Student: The target is YqjC, a periplasmic protein from Enterobacterales: MTFKKTVLLAVTVASLGMMSAAANAAAVTCASKQQSIEEQIQYAQQHNNTHRVAGLQKALSEVKSNCTEAGLRADLQKDVKEKQQKVAERQQELSEAQQTGKTDKISKKEKKLVEAQDELKEAQQALGQ

The starting design is a 63-residue minibinder: DDDDDDDDLEEEAERIGRKFLRDNSLGYSKKAKKILKAFIKYYKKNGGISEDDMWKIYDEEMN

Modelled complex:
Amino acid sequence: MTFKKTVLLAVTVASLGMMSAAANAAAVTCASKQQSIEEQIQYAQQHNNTHRVAGLQKALSEVKSNCTEAGLRADLQKDVKEKQQKVAERQQELSEAQQTGKTDKISKKEKKLVEAQDELKEAQQALGQ
Amino acid sequence: DDDDDDDDLEEEAERIGRKFLRDNSLGYSKKAKKILKAFIKYYKKNGGISEDDMWKIYDEEMN
């Protein structure tokens, strides 16, 4: 009865702790994206991850060339709106699954709802909320 | 007795791909949609996708 199922839930909570610490720094800006990419390049170089370095260098070039604060904020606001709509969709799907009484279907929709809620939280944090 | 397994697989692949792009500050690119589709295609074909696989695909698509 007290088998390690409780421990598995605790592992999930630990993952959220990492995300919370990173997200609490500041809203995402063009400058913070550039700095984040530069830091990730340094880390990837130290670990000899050539594909990661190459991808990040391309991402850095894109940010330097194309990122504006107004455009970024509009994109982040749109993302929050889209994630809010997805959460509502998942809530409706869960409600419908609950009406069937099928436990496998209910569990599947609960997982999708949690995932959508996590994505919304990430989008809000990027916007500074 | 549900027949939505293909939808679940594609949705899981999309979730993983979108998280990768967001976590690594890669979602700004105009090619982000194309890259996400490549992640999903790879995931469905191979039964999963690693972070290294996603970096290889990203690098190739941003060529």

How does it sit on the target?

Tutor: The prediction cannot place it with any confidence. Every structure and every change in binding we discuss is computed, not measured. Each round mutates the best design so far, which we call the baseline.

Student: The first round makes D2A in a binder loop and E11Q in helix 1, where neither has known contacts. What is the expected effect on binding?

Tutor: Essentially none. Removing two negative charges leaves the binder unplaced, and the baseline stands.

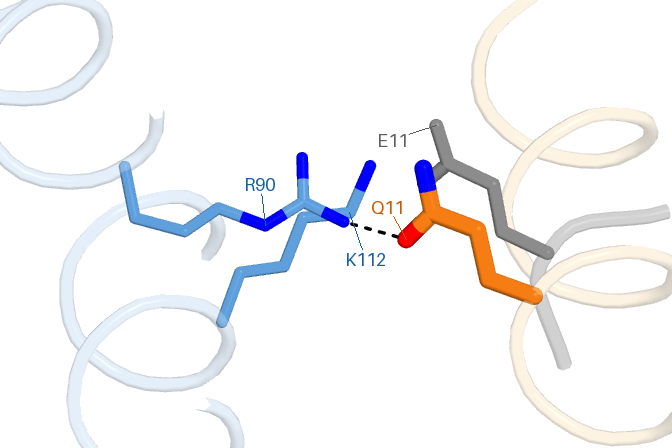
E11Q beside target Arg90 and Lys112, with the old side chain gray, the new one orange and target residues blue, as in all the close-ups. Throughout, dashed lines are the polar contacts of just the one model drawn; the text counts only contacts that most of the models share.

Student: Next are R15Y in helix 1 and N63D at the binder's end, also without known partners. True or false: this variant is predicted to bind less tightly.

Tutor: False; it is roughly equal. There is still no reliable pose, and neither mutation is kept.

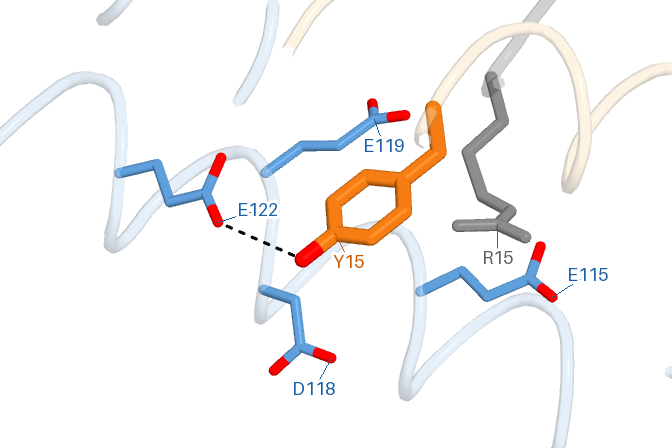
R15Y near target Glu115, Asp118, Glu119 and Glu122.

Student: D7E lengthens an acidic side chain in the still unplaced helix 1. How does predicted affinity compare?

Tutor: It closely matches the baseline, which stays. The charge is unchanged, and the pose remains uncertain.

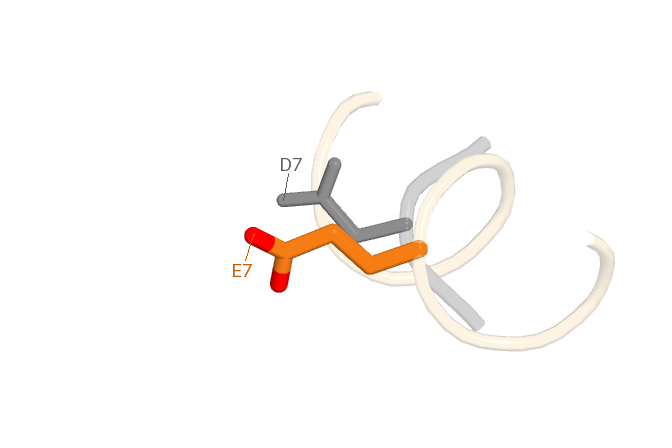
D7E, with no target residue close enough to draw.

Student: N24L replaces a polar helix 1 residue that has no established contact. Is predicted binding up, down or flat?

Tutor: Up, by a lot, and this becomes the baseline. The binder now has a defined pose, with its Leu24 against target Leu56. Burying two nonpolar side chains together probably supplies an anchor that asparagine cannot.

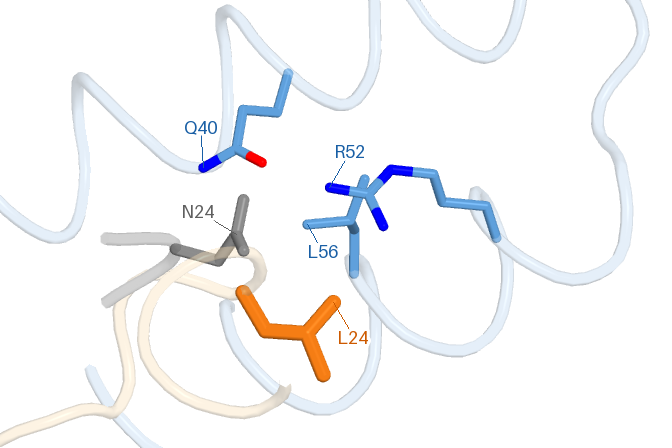
N24L among target Gln40, Arg52 and Leu56.

Student: Binder Lys31, in helix 2, rests against target Glu62. Could K31A boost binding?

Tutor: No, predicted binding stays level, so we keep lysine. Alanine still touches that glutamate, suggesting that the long, charged side chain adds little here.

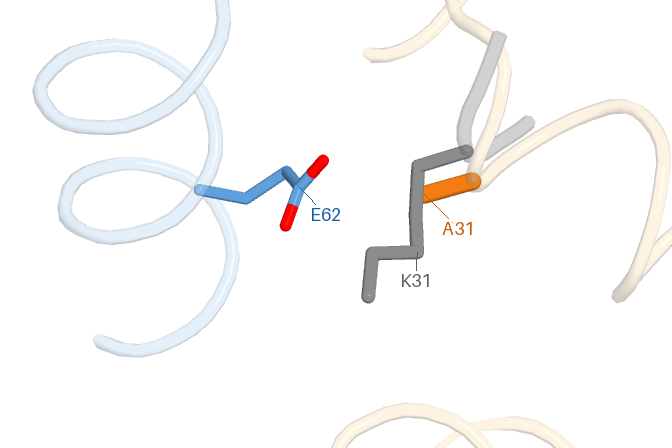
K31A next to target Glu62.

Student: M54F and D59A both alter helix 3. Binder Met54 has no consistent partner, while Asp59 forms a salt bridge with target Lys58. What effect is expected?

Tutor: Weaker binding, so both are dropped. Phe54 finds no lasting contact, and Ala59 only grazes that lysine. The pose shifts, gaining salt bridges elsewhere but separating binder Ser25 from target Ile37. Losing the Asp59 charge pair may matter, though either mutation could be responsible.

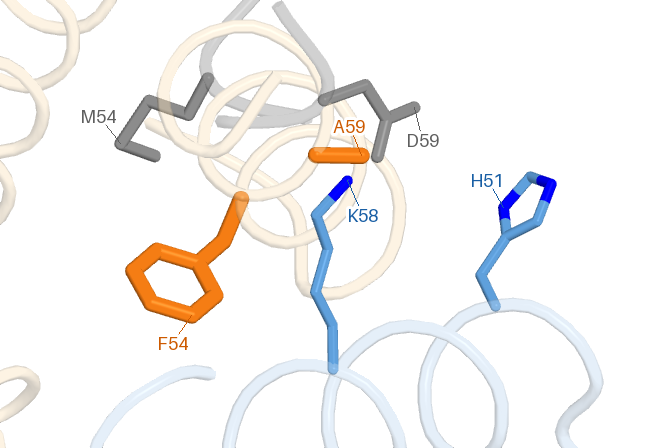
D59A and M54F with target His51 and Lys58.

Student: D2S changes a binder loop residue with no regular partner, and L24N replaces the leucine against target Leu56. True or false: predicted binding is weaker.

Tutor: True, far weaker, and the baseline holds. The binder can no longer be placed reliably. L24N is the likely cause, since the opposite mutation alone established the pose.

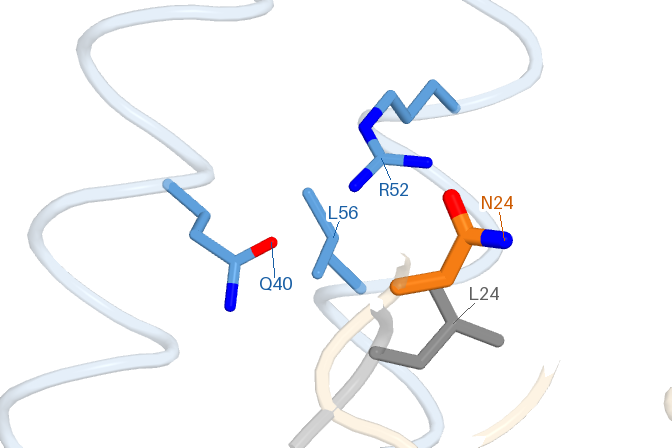
L24N near target Gln40, Arg52 and Leu56, with the variant laid onto the earlier pose.

Student: Now L24N comes with K31G, changing the residues that touch target Leu56 and Glu62, respectively. How does this compare?

Tutor: Its predicted affinity falls far short, so neither is kept. In a shifted pose, binder Asn24 makes a backbone hydrogen bond to target Gln40, and Gly31 has no stable contact. That bond apparently cannot replace nonpolar packing, although glycine may also loosen helix 2.

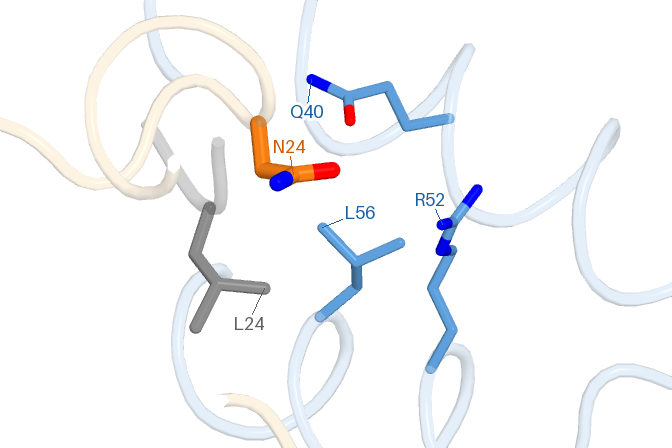
L24N with target Gln40, Arg52 and Leu56.

Student: Binder Tyr28, in the loop after helix 1, lies against target Leu76 and Ala126. Up, down or flat after Y28R?

Tutor: Sharply down in the prediction, with no dependable pose, so tyrosine stays. Although there are acidic target residues nearby, a flexible, charged arginine is probably a poor substitute for a ring on that nonpolar patch.

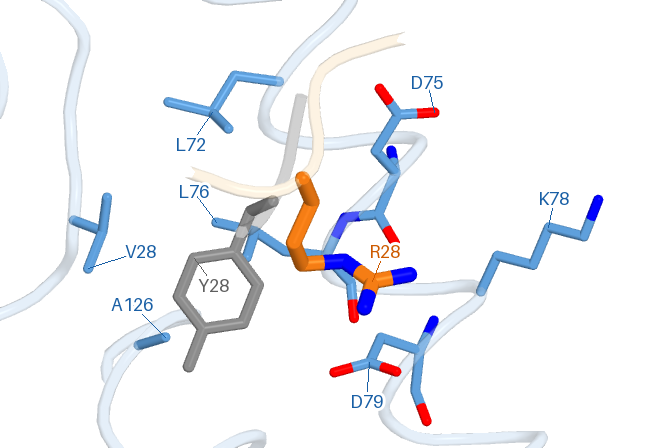
Y28R near target Leu72, Asp75, Leu76, Asp79 and Ala126, with the variant laid onto the earlier pose.

Student: Could L26M with Y28F boost binding? In that loop, Leu26 touches target Ala59, and Tyr28 covers target Leu76 and Ala126.

Tutor: No, the pair is predicted to reduce it and is discarded. The binder shifts, Met26 has no consistent contact, and Phe28 lies on target Lys78 and Glu82 instead. Leucine's shape or tyrosine's hydroxyl may help seat the loop, but this round cannot separate them.

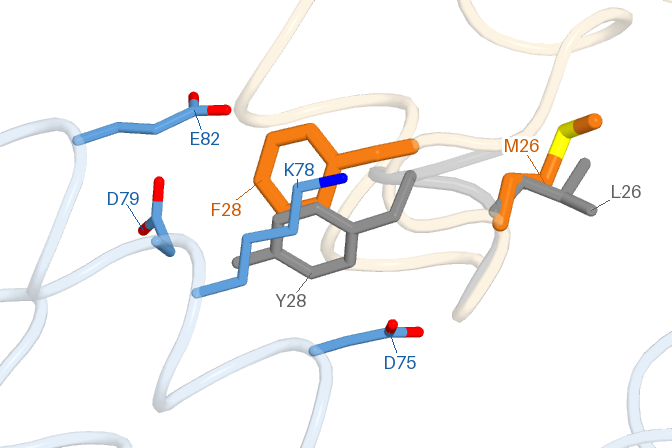
Y28F and L26M near target Asp75, Lys78, Asp79 and Glu82, with the old binder laid onto the new pose.

Student: Then come G27E in the loop and K30R in helix 2. Binder Gly27 just brushes target Lys33, and Lys30 brushes target Asp75. What is the expected effect?

Tutor: Stronger binding, and both enter the baseline. Glu27 makes a backbone hydrogen bond to target Lys33, while Arg30 only skims target Glu62. Binder Tyr28 also gains a hydrogen bond to target Asp79. Replacing a flexible glycine may steady the loop, though neither mutation is tested alone.

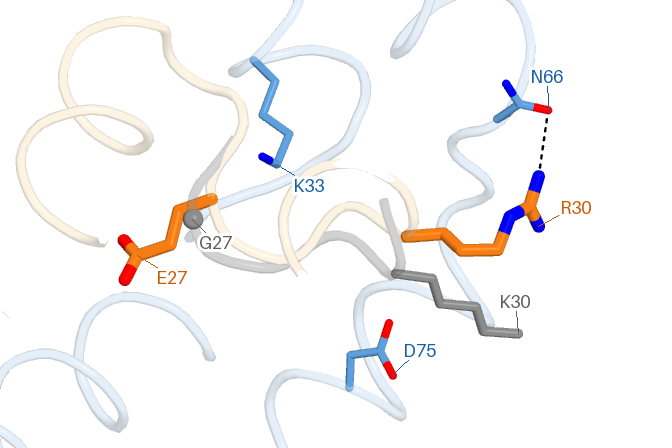
G27E and K30R with target Lys33, Asn66 and Asp75.

Student: D7S and R30K change binder residues that only graze target Lys112 and Glu62, respectively. True or false: predicted binding is less tight.

Tutor: False; it is tighter, and both carry forward. Ser7 has no steady partner, and Lys30 still only grazes the glutamate. Nearby, binder Ser29 now touches and hydrogen bonds to target Glu62. The mutated residues' own contacts do not explain the gain.

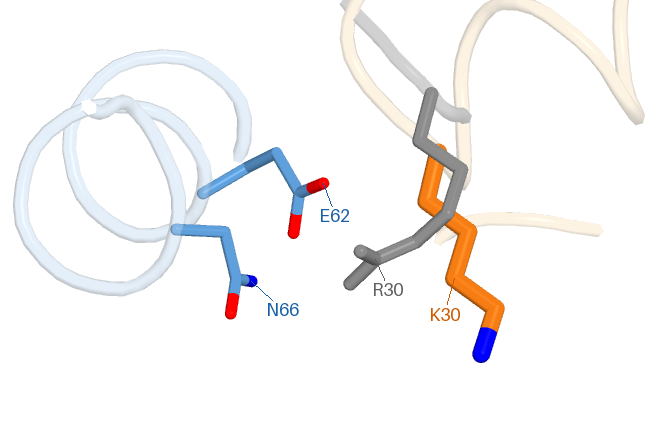
R30K beside target Glu62 and Asn66.

Student: Y28L comes with Y58F. Binder Tyr28 contacts target Leu72, Asp75, Leu76 and Asp79, hydrogen bonding to the last. Binder Tyr58, in helix 3, rests on target Gly55 and hydrogen bonds to the backbone there and at Ala59. How does the variant compare?

Tutor: It falls well short in predicted affinity and is set aside. Leu28 no longer reaches target Leu72, Phe58 still rests on Gly55, and the tyrosines' hydrogen bonds are gone. Salt bridges rearrange too. Packing alone seems insufficient, though we cannot divide the loss between the positions.

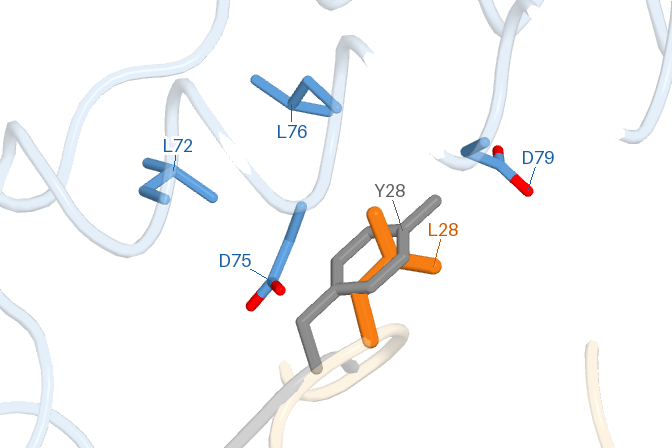
Y28L among target Leu72, Asp75, Leu76 and Asp79.

Student: K19R changes a helix 1 residue with no lasting contact, and S29G removes the loop side chain hydrogen bonded to target Glu62. Up, down or flat?

Tutor: Predicted binding is up, and both join the baseline. Arg19 remains unpartnered, while Gly29 makes a backbone hydrogen bond to target Asp75. Binder Arg22 gains a salt bridge with target Glu122, and binder Met62 meets target Glu62. Glycine may let the loop fit more closely, but the credit belongs to the pair.

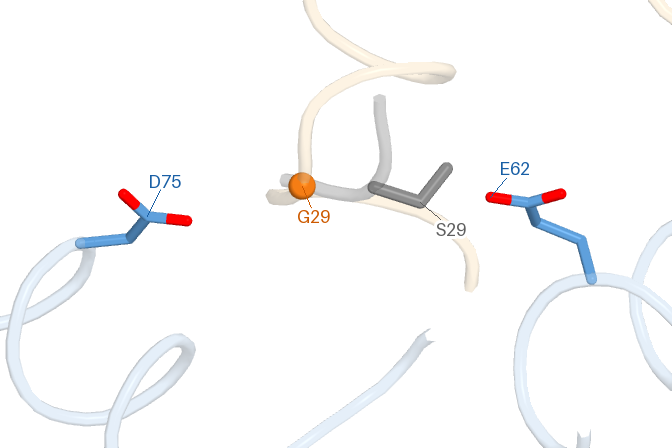
S29G with target Glu62 and Asp75.

Student: Could S25F with M62Q boost binding? Binder Ser25, in the loop, touches target Ile37 and hydrogen bonds to Ser36 and Gln40. Binder Met62, in helix 3, leans on target Lys58 and Glu62.

Tutor: No, predicted binding drops steeply, and the baseline stays. No clear pose remains. Phenylalanine cannot make serine's side-chain hydrogen bonds and may be too bulky there, while glutamine may pack less well than methionine.

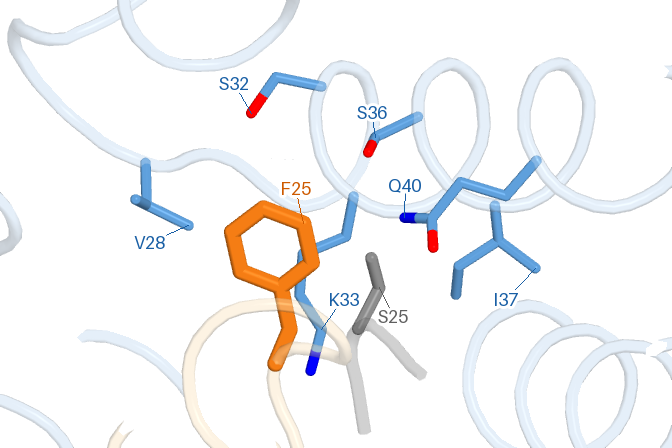
S25F near target Lys33, Ser36, Ile37 and Gln40.

Student: Binder Asp8, in helix 1, forms a salt bridge with target Lys112. What is expected of D8E?

Tutor: No real change in binding, so aspartate stays. Glu8 pairs with target Lys108 while resting against Lys112, apparently trading one salt bridge for a comparable one.

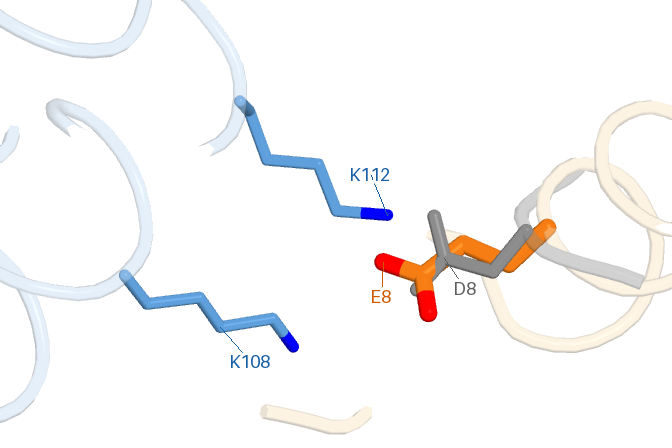
D8E with target Lys108 and Lys112.

Student: Take Y58F alone, at the tyrosine that rests on target Gly55 and bonds to the backbone of Gly55 and Ala59. True or false: predicted binding weakens.

Tutor: True, so tyrosine is retained. Phe58 touches both residues but hydrogen bonds to neither, and binder Ser25 loses its bond to target Gln40. Only the hydroxyl differs, so it probably helps fix helix 3 in place. The larger loss when Y28L accompanies this mutation suggests that Tyr28 matters too, although the baselines differ.

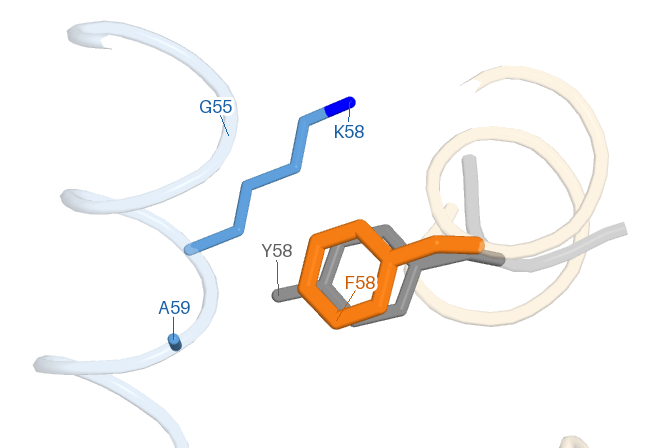
Y58F beside target Gly55, Lys58 and Ala59.

Student: L24N with S25A changes the binder's leucine on target Leu56 and its serine contacting target Ser36, Ile37 and Gln40. How does that compare?

Tutor: Predicted affinity is far below the baseline, the pose becomes uncertain, and both are dropped. Losing the leucine anchor could account for that alone, so the cost of removing the serine hydroxyl is unknown.

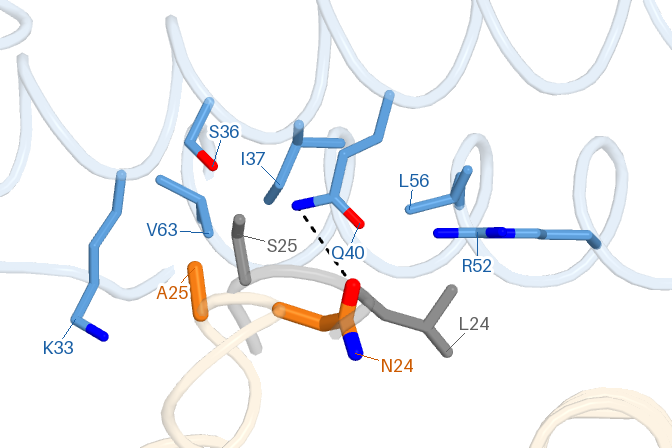
S25A and L24N near target Ser36, Ile37, Gln40 and Leu56.

Student: Binder Asp23, in helix 1, makes a backbone hydrogen bond to target Gln40. Up, down or flat after D23E?

Tutor: Flat in the prediction, and the baseline is unchanged. Glu23 makes the same bond, presumably because a backbone contact depends little on side-chain length.

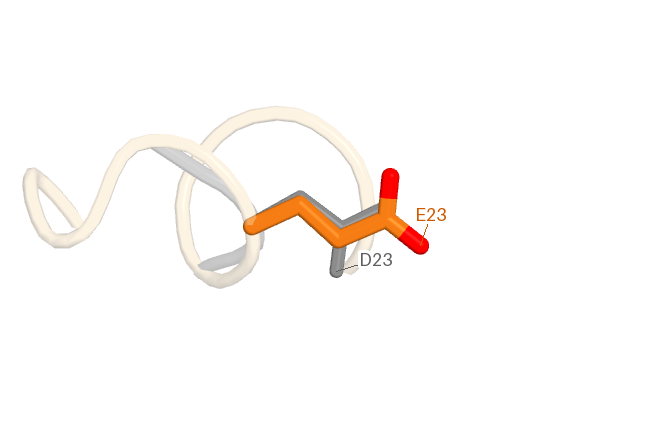
D23E, with no target residue near enough to be shown.

Student: Which design comes out best overall?

Tutor: The one carrying D7S, K19R, N24L, G27E and S29G. It has a confidently modelled interface and is predicted to bind far better than the start.

Its sequence is: DDDDDDSDLEEEAERIGRRFLRDLSLEYGKKAKKILKAFIKYYKKNGGISEDDMWKIYDEEMN

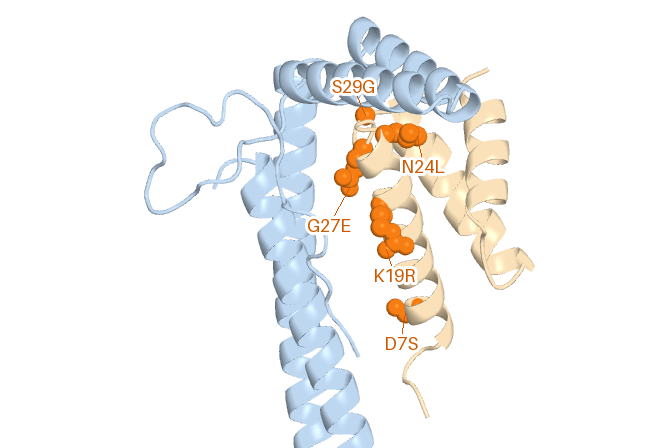
The final complex, with the target pale blue, the binder pale orange and side chains that differ from the start as orange spheres.

Student: So what does this target want from a binder?

Tutor: The predictions favor a nonpolar anchor, binder Leu24 on target Leu56, and two tyrosines that both pack and hydrogen bond. Binder Tyr28 covers target Leu72 and Leu76 and bonds to Asp79, while binder Tyr58 bonds to the target backbone at Gly55 and Ala59.

The favored loop has a small, polar Ser25 against target Ser36, Ile37 and Gln40, Leu26 on target Ala59, and backbone bonds from Glu27 and Gly29 to target Lys33 and Asp75. Binder Trp55 and Met62 add packing from helix 3. Support for these choices is softer, coming from paired mutations or contacts alone.

Along helix 1, the model shows complementary charges: binder Asp8 and Glu11 meet target Lys112, Lys86 and Arg90, while binder Arg15, Arg18 and Arg22 meet target Glu119, Asp79 and Glu122. Either acid serves at binder positions 8 and 23.

The predictions argue against asparagine at binder position 24, arginine at 28 and losing the hydroxyl at 58. Less certainly, they also disfavor other replacements for Tyr28 and a bulky ring at 25.